# Fitting a helical minibinder to the enamine deaminase RidA

This site on RidA, an enamine deaminase from Alphaproteobacteria, poses a problem of mixed chemistry. A binder must cover nonpolar side chains on a helix and its neighboring loop while accommodating glutamates, an arginine and exposed backbone groups, all costly to remove from water without a polar partner.

Target sequence: MKRTEETILKIHNPHTIAPPVAFYSQGIEVPAGARTLHIAGVLGVMPEGTMPIGFEAQHLQIWLNVIEILKSADMDVSDLVRLNVFSLDPSDVFMVSEGRQRFLNGHKPVSTYLAIKGLARPEFLVEMDAVAVKVD

Starting binder, 93 residues: SPISRAVVRLALRLDDYFGLETKDLSRFVNAATQLERKKKPLPASVYRGPDNDDVTAEESLDLLREIADDPALSEKTREAARKLVERAEERAQ

Predicted structure:
Amino acid sequence: MKRTEETILKIHNPHTIAPPVAFYSQGIEVPAGARTLHIAGVLGVMPEGTMPIGFEAQHLQIWLNVIEILKSADMDVSDLVRLNVFSLDPSDVFMVSEGRQRFLNGHKPVSTYLAIKGLARPEFLVEMDAVAVKVD
Amino acid sequence: SPISRAVVRLALRLDDYFGLETKDLSRFVNAATQLERKKKPLPASVYRGPDNDDVTAEESLDLLREIADDPALSEKTREAARKLVERAEERAQ
């Protein structure tokens, strides 16, 4: 990917620590002048206002919602610099990893995944927040 | 849930092959949610289709066509599948 000013986000994976254990960058440096989009915790709520049943459908809908939020700011998934994903079962991590591989097209934002005790309501199985930046 | 898993796998394969729009994928997720709430299964072939990654683009589209033509499903569900078939065929050109 190339920007008008040739600005590329600097990735920091120092060899003085263990390499990443999954598809993420350990640090991303954002240059001065980049505009920042903070994405609140996104749930898998569909455009008509209902929650799909099951982790897989909620997780897919979260990505679709995140993509729409990015589009509203004239951004895309390559502008993501940070993801946080929260779910209820540690075994969900395999599907979370599949989602990252699926939607990020090799792009590796800094990332945190946690299996947590619960989300705001019992039908919510997964939630994701994010930060995107773009130099334009 | 078996319906949620089958729907997501099918939608993602079609998106891989054809580059579908988020609105079309969301519409299909909504149709599948309605099936789950009514406890209506997808056609049996969708559940018995390959569980691995070697399902072809045509096989994936044929599974979606089967949903589009299943008289046991609601017209809204069939319409959502039909729209997704239309978009996938359009993208294949």

All structures and changes in binding described here are computed predictions, not measurements.

The binder initially meets RidA through its first two helices. Its V8 and V29 lie against target A57 and L60, while R5 pairs with target E56, and D15 and D16 with target R102. Target residues are always marked as such; all others belong to the binder. Each variant is compared with the parent sequence, the best design so far, and its edits are discarded unless stated otherwise.

(1) V29Y with R37L gives a large predicted loss. In the parent sequence, V29 nestles among target M46, P52, A57 and L60, whereas R37 only grazes target I53. The variant cannot be placed reliably on RidA. Tyrosine may be too bulky for the space valine occupies, although the two edits are not separated here.

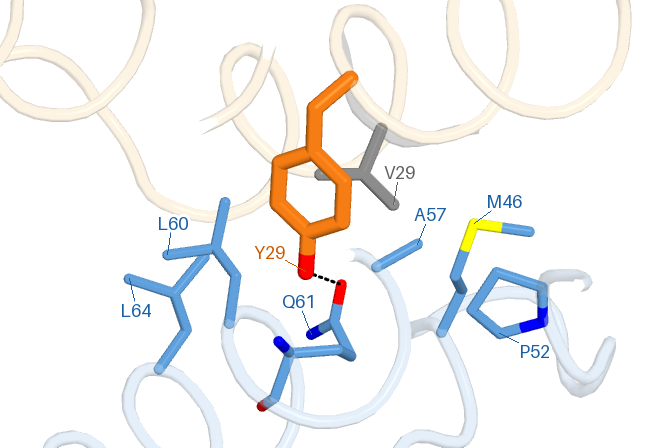
V29Y, with the old side chain gray, the new one orange and target residues, including M46, P52, A57 and L60, blue. These views use one predicted model apiece and draw its polar contacts as dashes; the discussion ignores those that don't recur across predictions.

(2) R5L is computed to be strongly unfavorable. Arginine lies along target E56 and forms a salt bridge with it; with leucine, no dependable binding arrangement emerges. A short, branched hydrocarbon is plausibly a poor neighbor for this carboxylate.

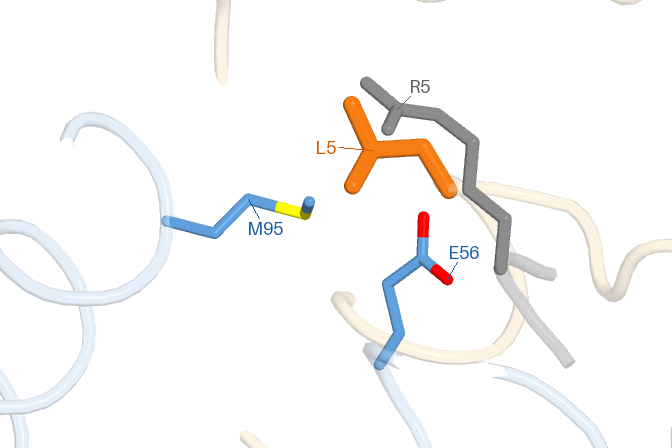
R5L, overlaid on the earlier pose, with target E56 and M95.

(3) D16P is predicted to destabilize the complex greatly. The aspartate that pairs with target R102 is gone, and the binder's position becomes uncertain. Proline also lacks the amide hydrogen needed within a helix, so both lost charge and a distorted first helix could contribute.

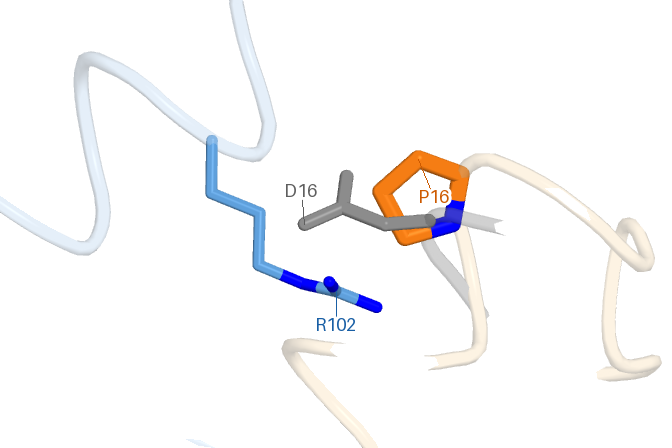
D16P with target R102.

(4) R5M yields a far poorer predicted binder. The contacts with target E56 give way to an unresolved interface. Methionine is flexible and unbranched yet fares like leucine, suggesting that arginine's charge, polarity or reach matters more than the absence of branching.

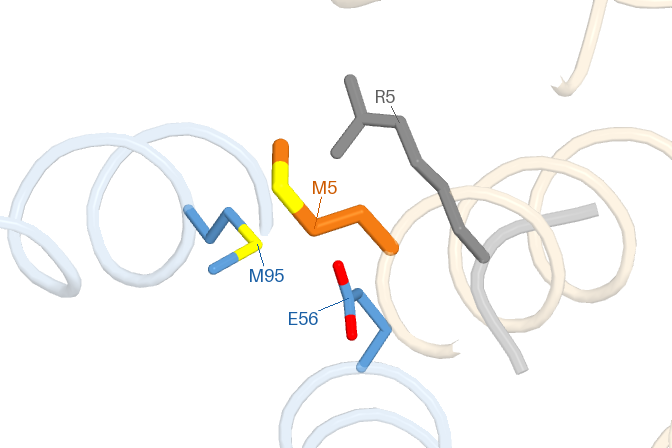
R5M, superposed on the earlier pose, with target E56 and M95.

(5) For V8I with T33V, the predicted effect is strongly negative. V8 originally fits against target E56, A57 and L60, and T33 against target P52; the variant has no trustworthy docking geometry. Isoleucine might crowd the target helix, or valine might remove a useful hydroxyl beside the loop, but neither edit can be singled out.

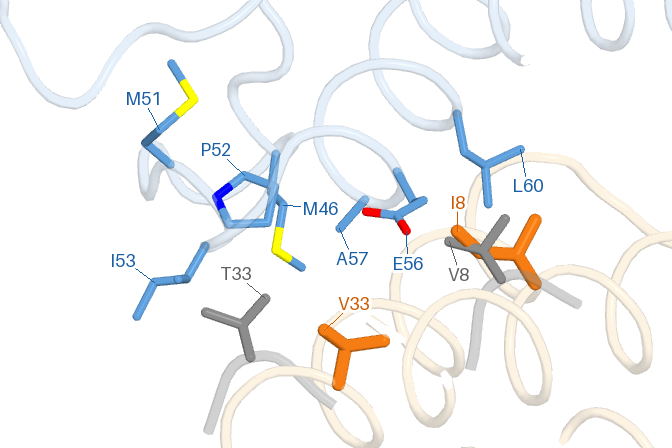
V8I and T33V with target P52, I53, E56, A57 and L60.

(6) T22Y leaves predicted binding about the same. Threonine touches target L64 and hydrogen-bonds to target E68. Tyrosine rests against both and instead hydrogen-bonds to target Q61 and N65. This position appears to have room for a ring, exchanging one set of polar partners for another.

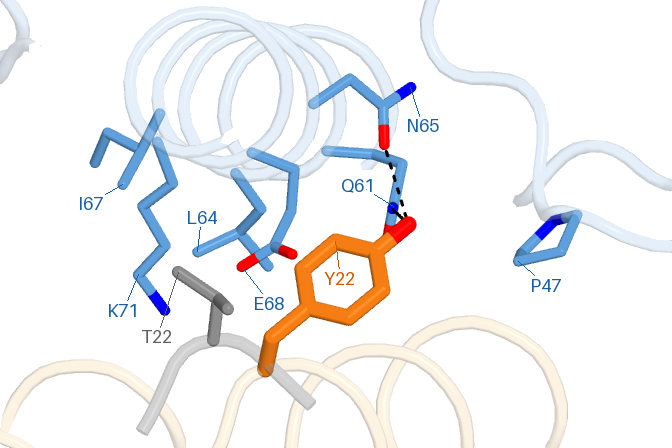
T22Y with target Q61, L64, N65 and E68.

(7) S4M is computed to be roughly neutral. Serine's hydrogen bonds to the backbone of target I53 and A57 are replaced by methionine packing against target I53. The added nonpolar contact may compensate for the missing hydroxyl.

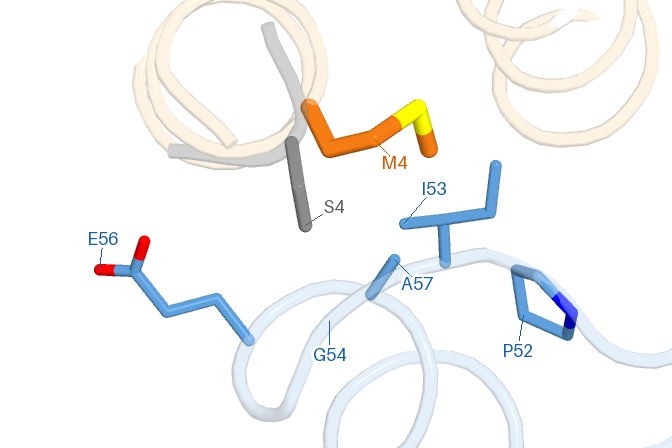
S4M with target I53, G54, E56 and A57.

(8) K23R with V85I produces no clear predicted change. Neither position, in the second and fourth helices respectively, engages RidA consistently before or after. Both edits preserve side-chain character, which fits the outcome.

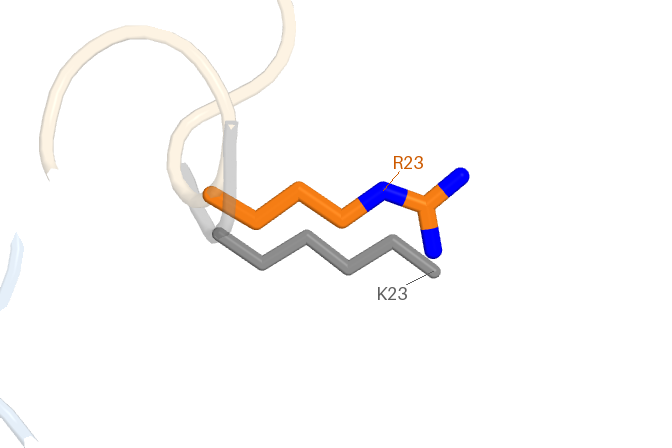
K23R, with no target residue close enough to show.

(9) K39G brings a predicted gain and enters the parent sequence. This loop position has no persistent target contact as either residue. Elsewhere, R37 settles against target I53, while R5 loses its salt bridge to target E56, so that bridge alone seems insufficient to explain the earlier R5 results. Glycine's backbone freedom may let the end of the second helix adjust.

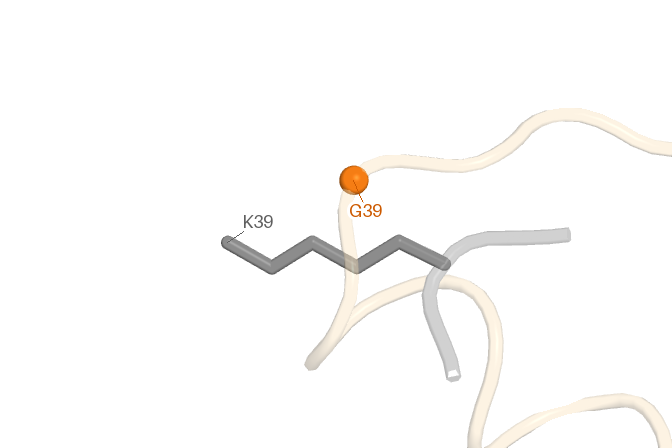
K39G, with no target residue within drawing range.

(10) T77A is computed to be unfavorable. Neither threonine nor alanine at this fourth-helix position maintains contact with RidA, so the interface contacts do not explain the loss.

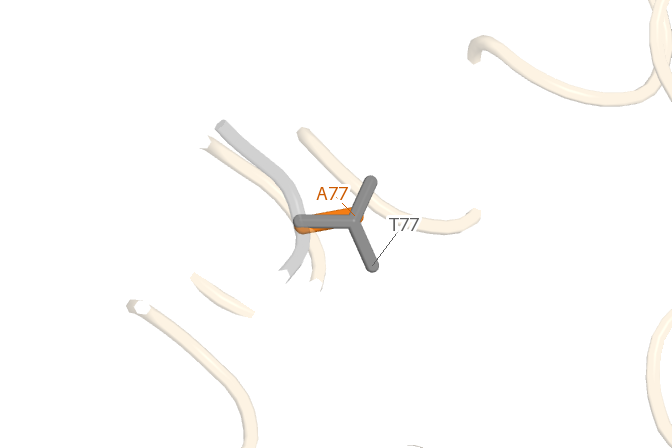
T77A, with no target residue near enough to appear.

(11) E36H makes a poorer predicted binder. Glutamate leans against target I53, whereas histidine finds no lasting partner. V29 also leaves target A57, and hydrogen bonds disappear between N30 and target T50 and between T33 and the backbone of target I53. Contacts gained by T22 with target E68 and L25 with target L64 apparently cannot offset the looser hold on the loop.

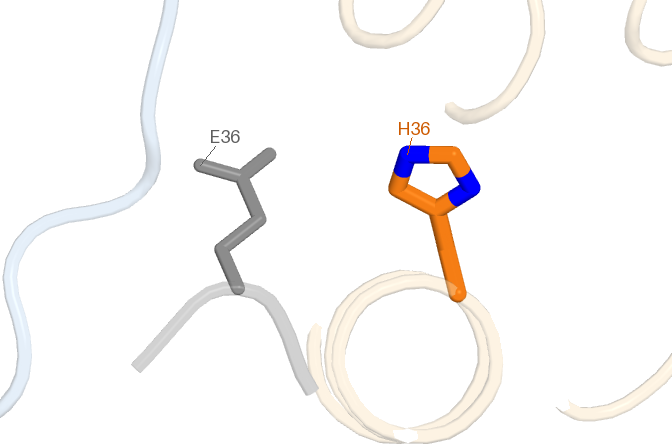
E36H, with the old binder laid onto the new pose and no target residue close enough to draw.

(12) R37L alone has a negative predicted effect. Leucine still touches target I53, and R5, T22 and L25 regain interactions with target E56, E68 and L64, respectively. However, V29, N30 and T33 lose the same contacts as in the preceding variant. A seemingly suitable hydrophobic pairing may therefore shift the binder at the expense of its hydrogen bonds to the loop.

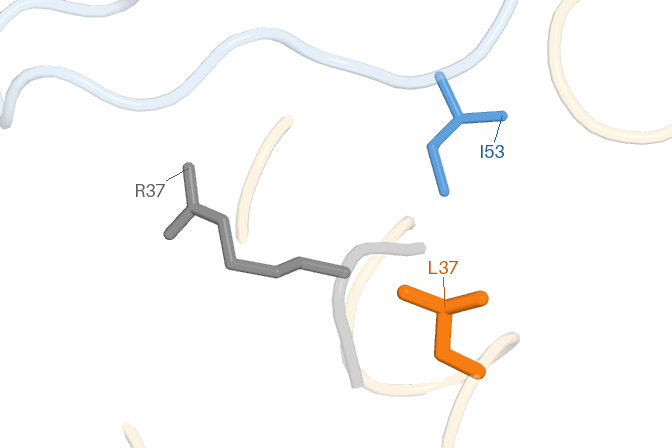
R37L beside target I53, with the old binder superposed on the new pose.

(13) S4Q with R27Y causes a large predicted loss. S4 now sits against target G54 and E56, hydrogen-bonding to the latter and to the backbone of target I53 and A57; R27 merely brushes target M46. The variant has no reliable placement. Glutamine could disrupt this network, but methionine is tolerated here in variant 7, so size alone is an inadequate explanation and R27Y may contribute.

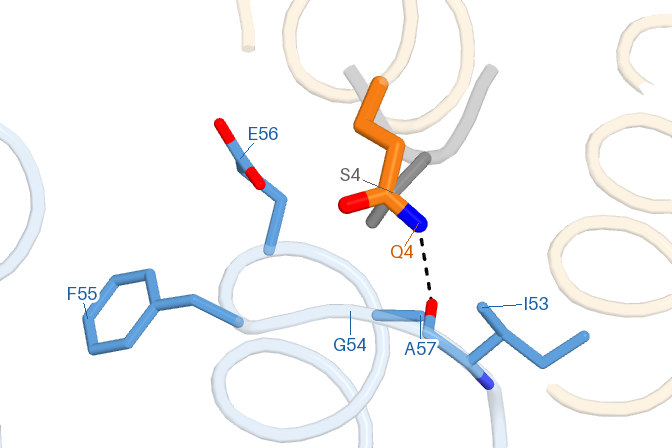
S4Q with target I53, G54, E56 and A57.

(14) S26G with S74P is predicted to stabilize the complex, and both edits are carried forward. S26 contacts target M46 and hydrogen-bonds to target Q61, whereas glycine only skims these and target L64. T22 regains its hydrogen bond to target E68, and position 74 remains outside the interface. Removing a side chain may ease the fit, or proline may stiffen the binder's loop; their contributions are unresolved.

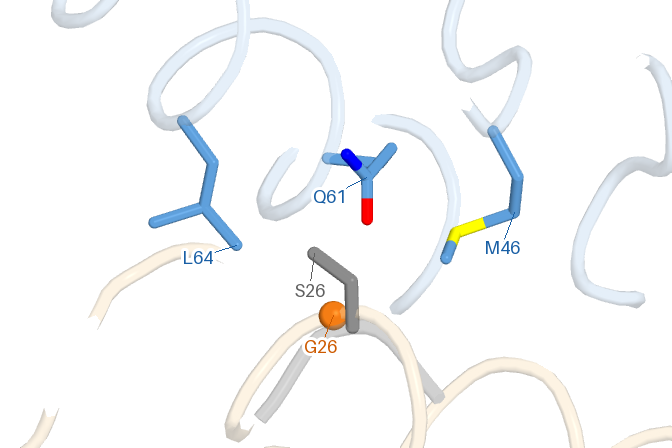
S26G with target M46, Q61 and L64.

(15) S60T has essentially no predicted effect. This third-helix position makes no sustained contact with RidA in either form. S4 loses a hydrogen bond to the backbone of target E56, apparently at little cost.

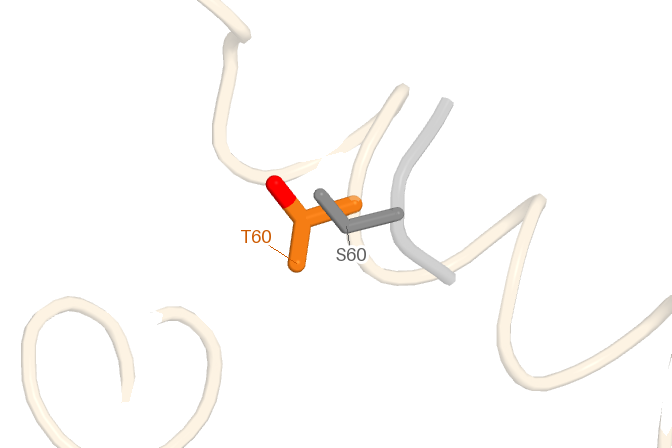
S60T, with no target residue near enough to display.

(16) T22S with R37K is a comparable predicted binder. Serine preserves the packing against target L64, and lysine that against target I53. The hydrogen bond from position 22 to target E68 disappears, suggesting that it is dispensable in this setting.

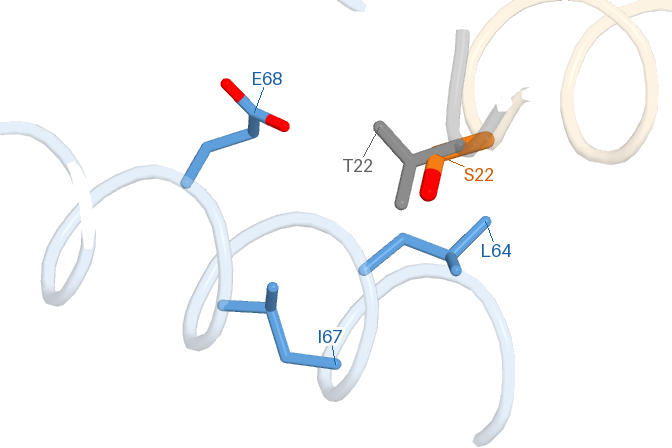
T22S with target L64, I67 and E68.

(17) G26S with V85I results in a predicted loss. Serine recovers its contact with target M46 and its hydrogen bond to target Q61, while T22 loses its bond to target E68. Because V85I stays outside the interface and also occurs in neutral variant 8, G26S is the likelier cause, though it is not tested alone. Extra local contacts need not improve the overall fit.

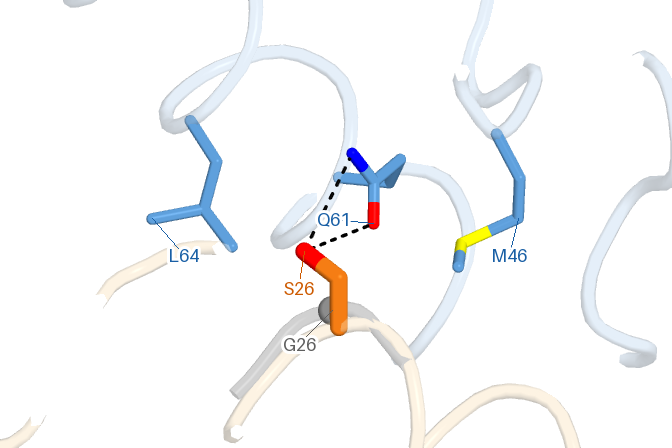
G26S with target M46, Q61 and L64.

(18) T33S is computed to be favorable and is retained. Both residues lie against target I53 and hydrogen-bond to its backbone, so the contacts do not account for the gain. Shedding threonine's methyl group may let the hydroxyl sit more comfortably against the loop.

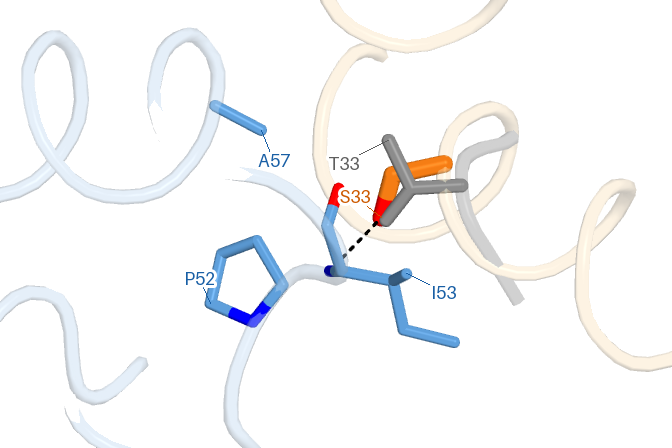
T33S with target P52, I53 and A57.

The best design overall combines S26G, T33S, K39G and S74P and is a far better predicted binder than the starting sequence, with a confidently modelled interface.

Final sequence: SPISRAVVRLALRLDDYFGLETKDLGRFVNAASQLERKGKPLPASVYRGPDNDDVTAEESLDLLREIADDPALPEKTREAARKLVERAEERAQ

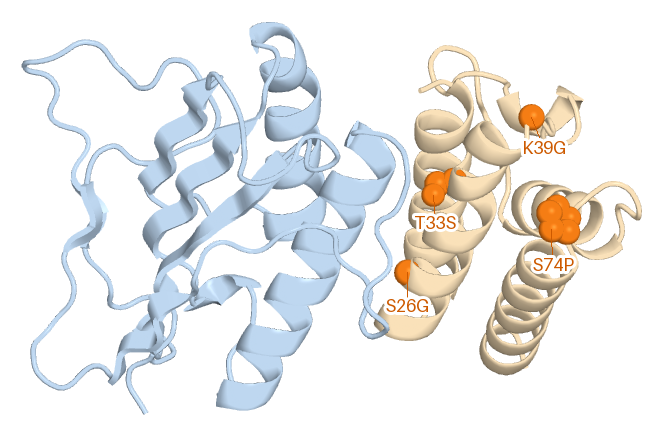
The final complex, with the target pale blue, the binder pale orange and side chains that differ from the start as orange spheres.

The predictions favor a compact nonpolar center: V8 and V29 over target A57 and L60, with L12 alongside. Around it, they favor arginine at position 5 beside target E56, aspartate at 16 opposite target R102, and a close hold on the target loop. There, N30 hydrogen-bonds to target T50, Q34 and the small S33 bond to the backbone of target M51 and I53, respectively, and the long, charged E36 and R37 cover target I53. Glycine is favored at 39, as is glycine at 26 together with proline at 74. Position 4 accepts serine or methionine, and position 22 accepts hydroxyl-bearing residues of different sizes.

The predictions disfavor nonpolar replacements for R5, proline at 16, histidine at 36, leucine at 37 and alanine at 77. Enlarging the central valines also looks risky, although that evidence comes from paired edits. Overall, they favor preserving the nonpolar center and its polar rim while trimming selected side chains in and just beyond the second helix.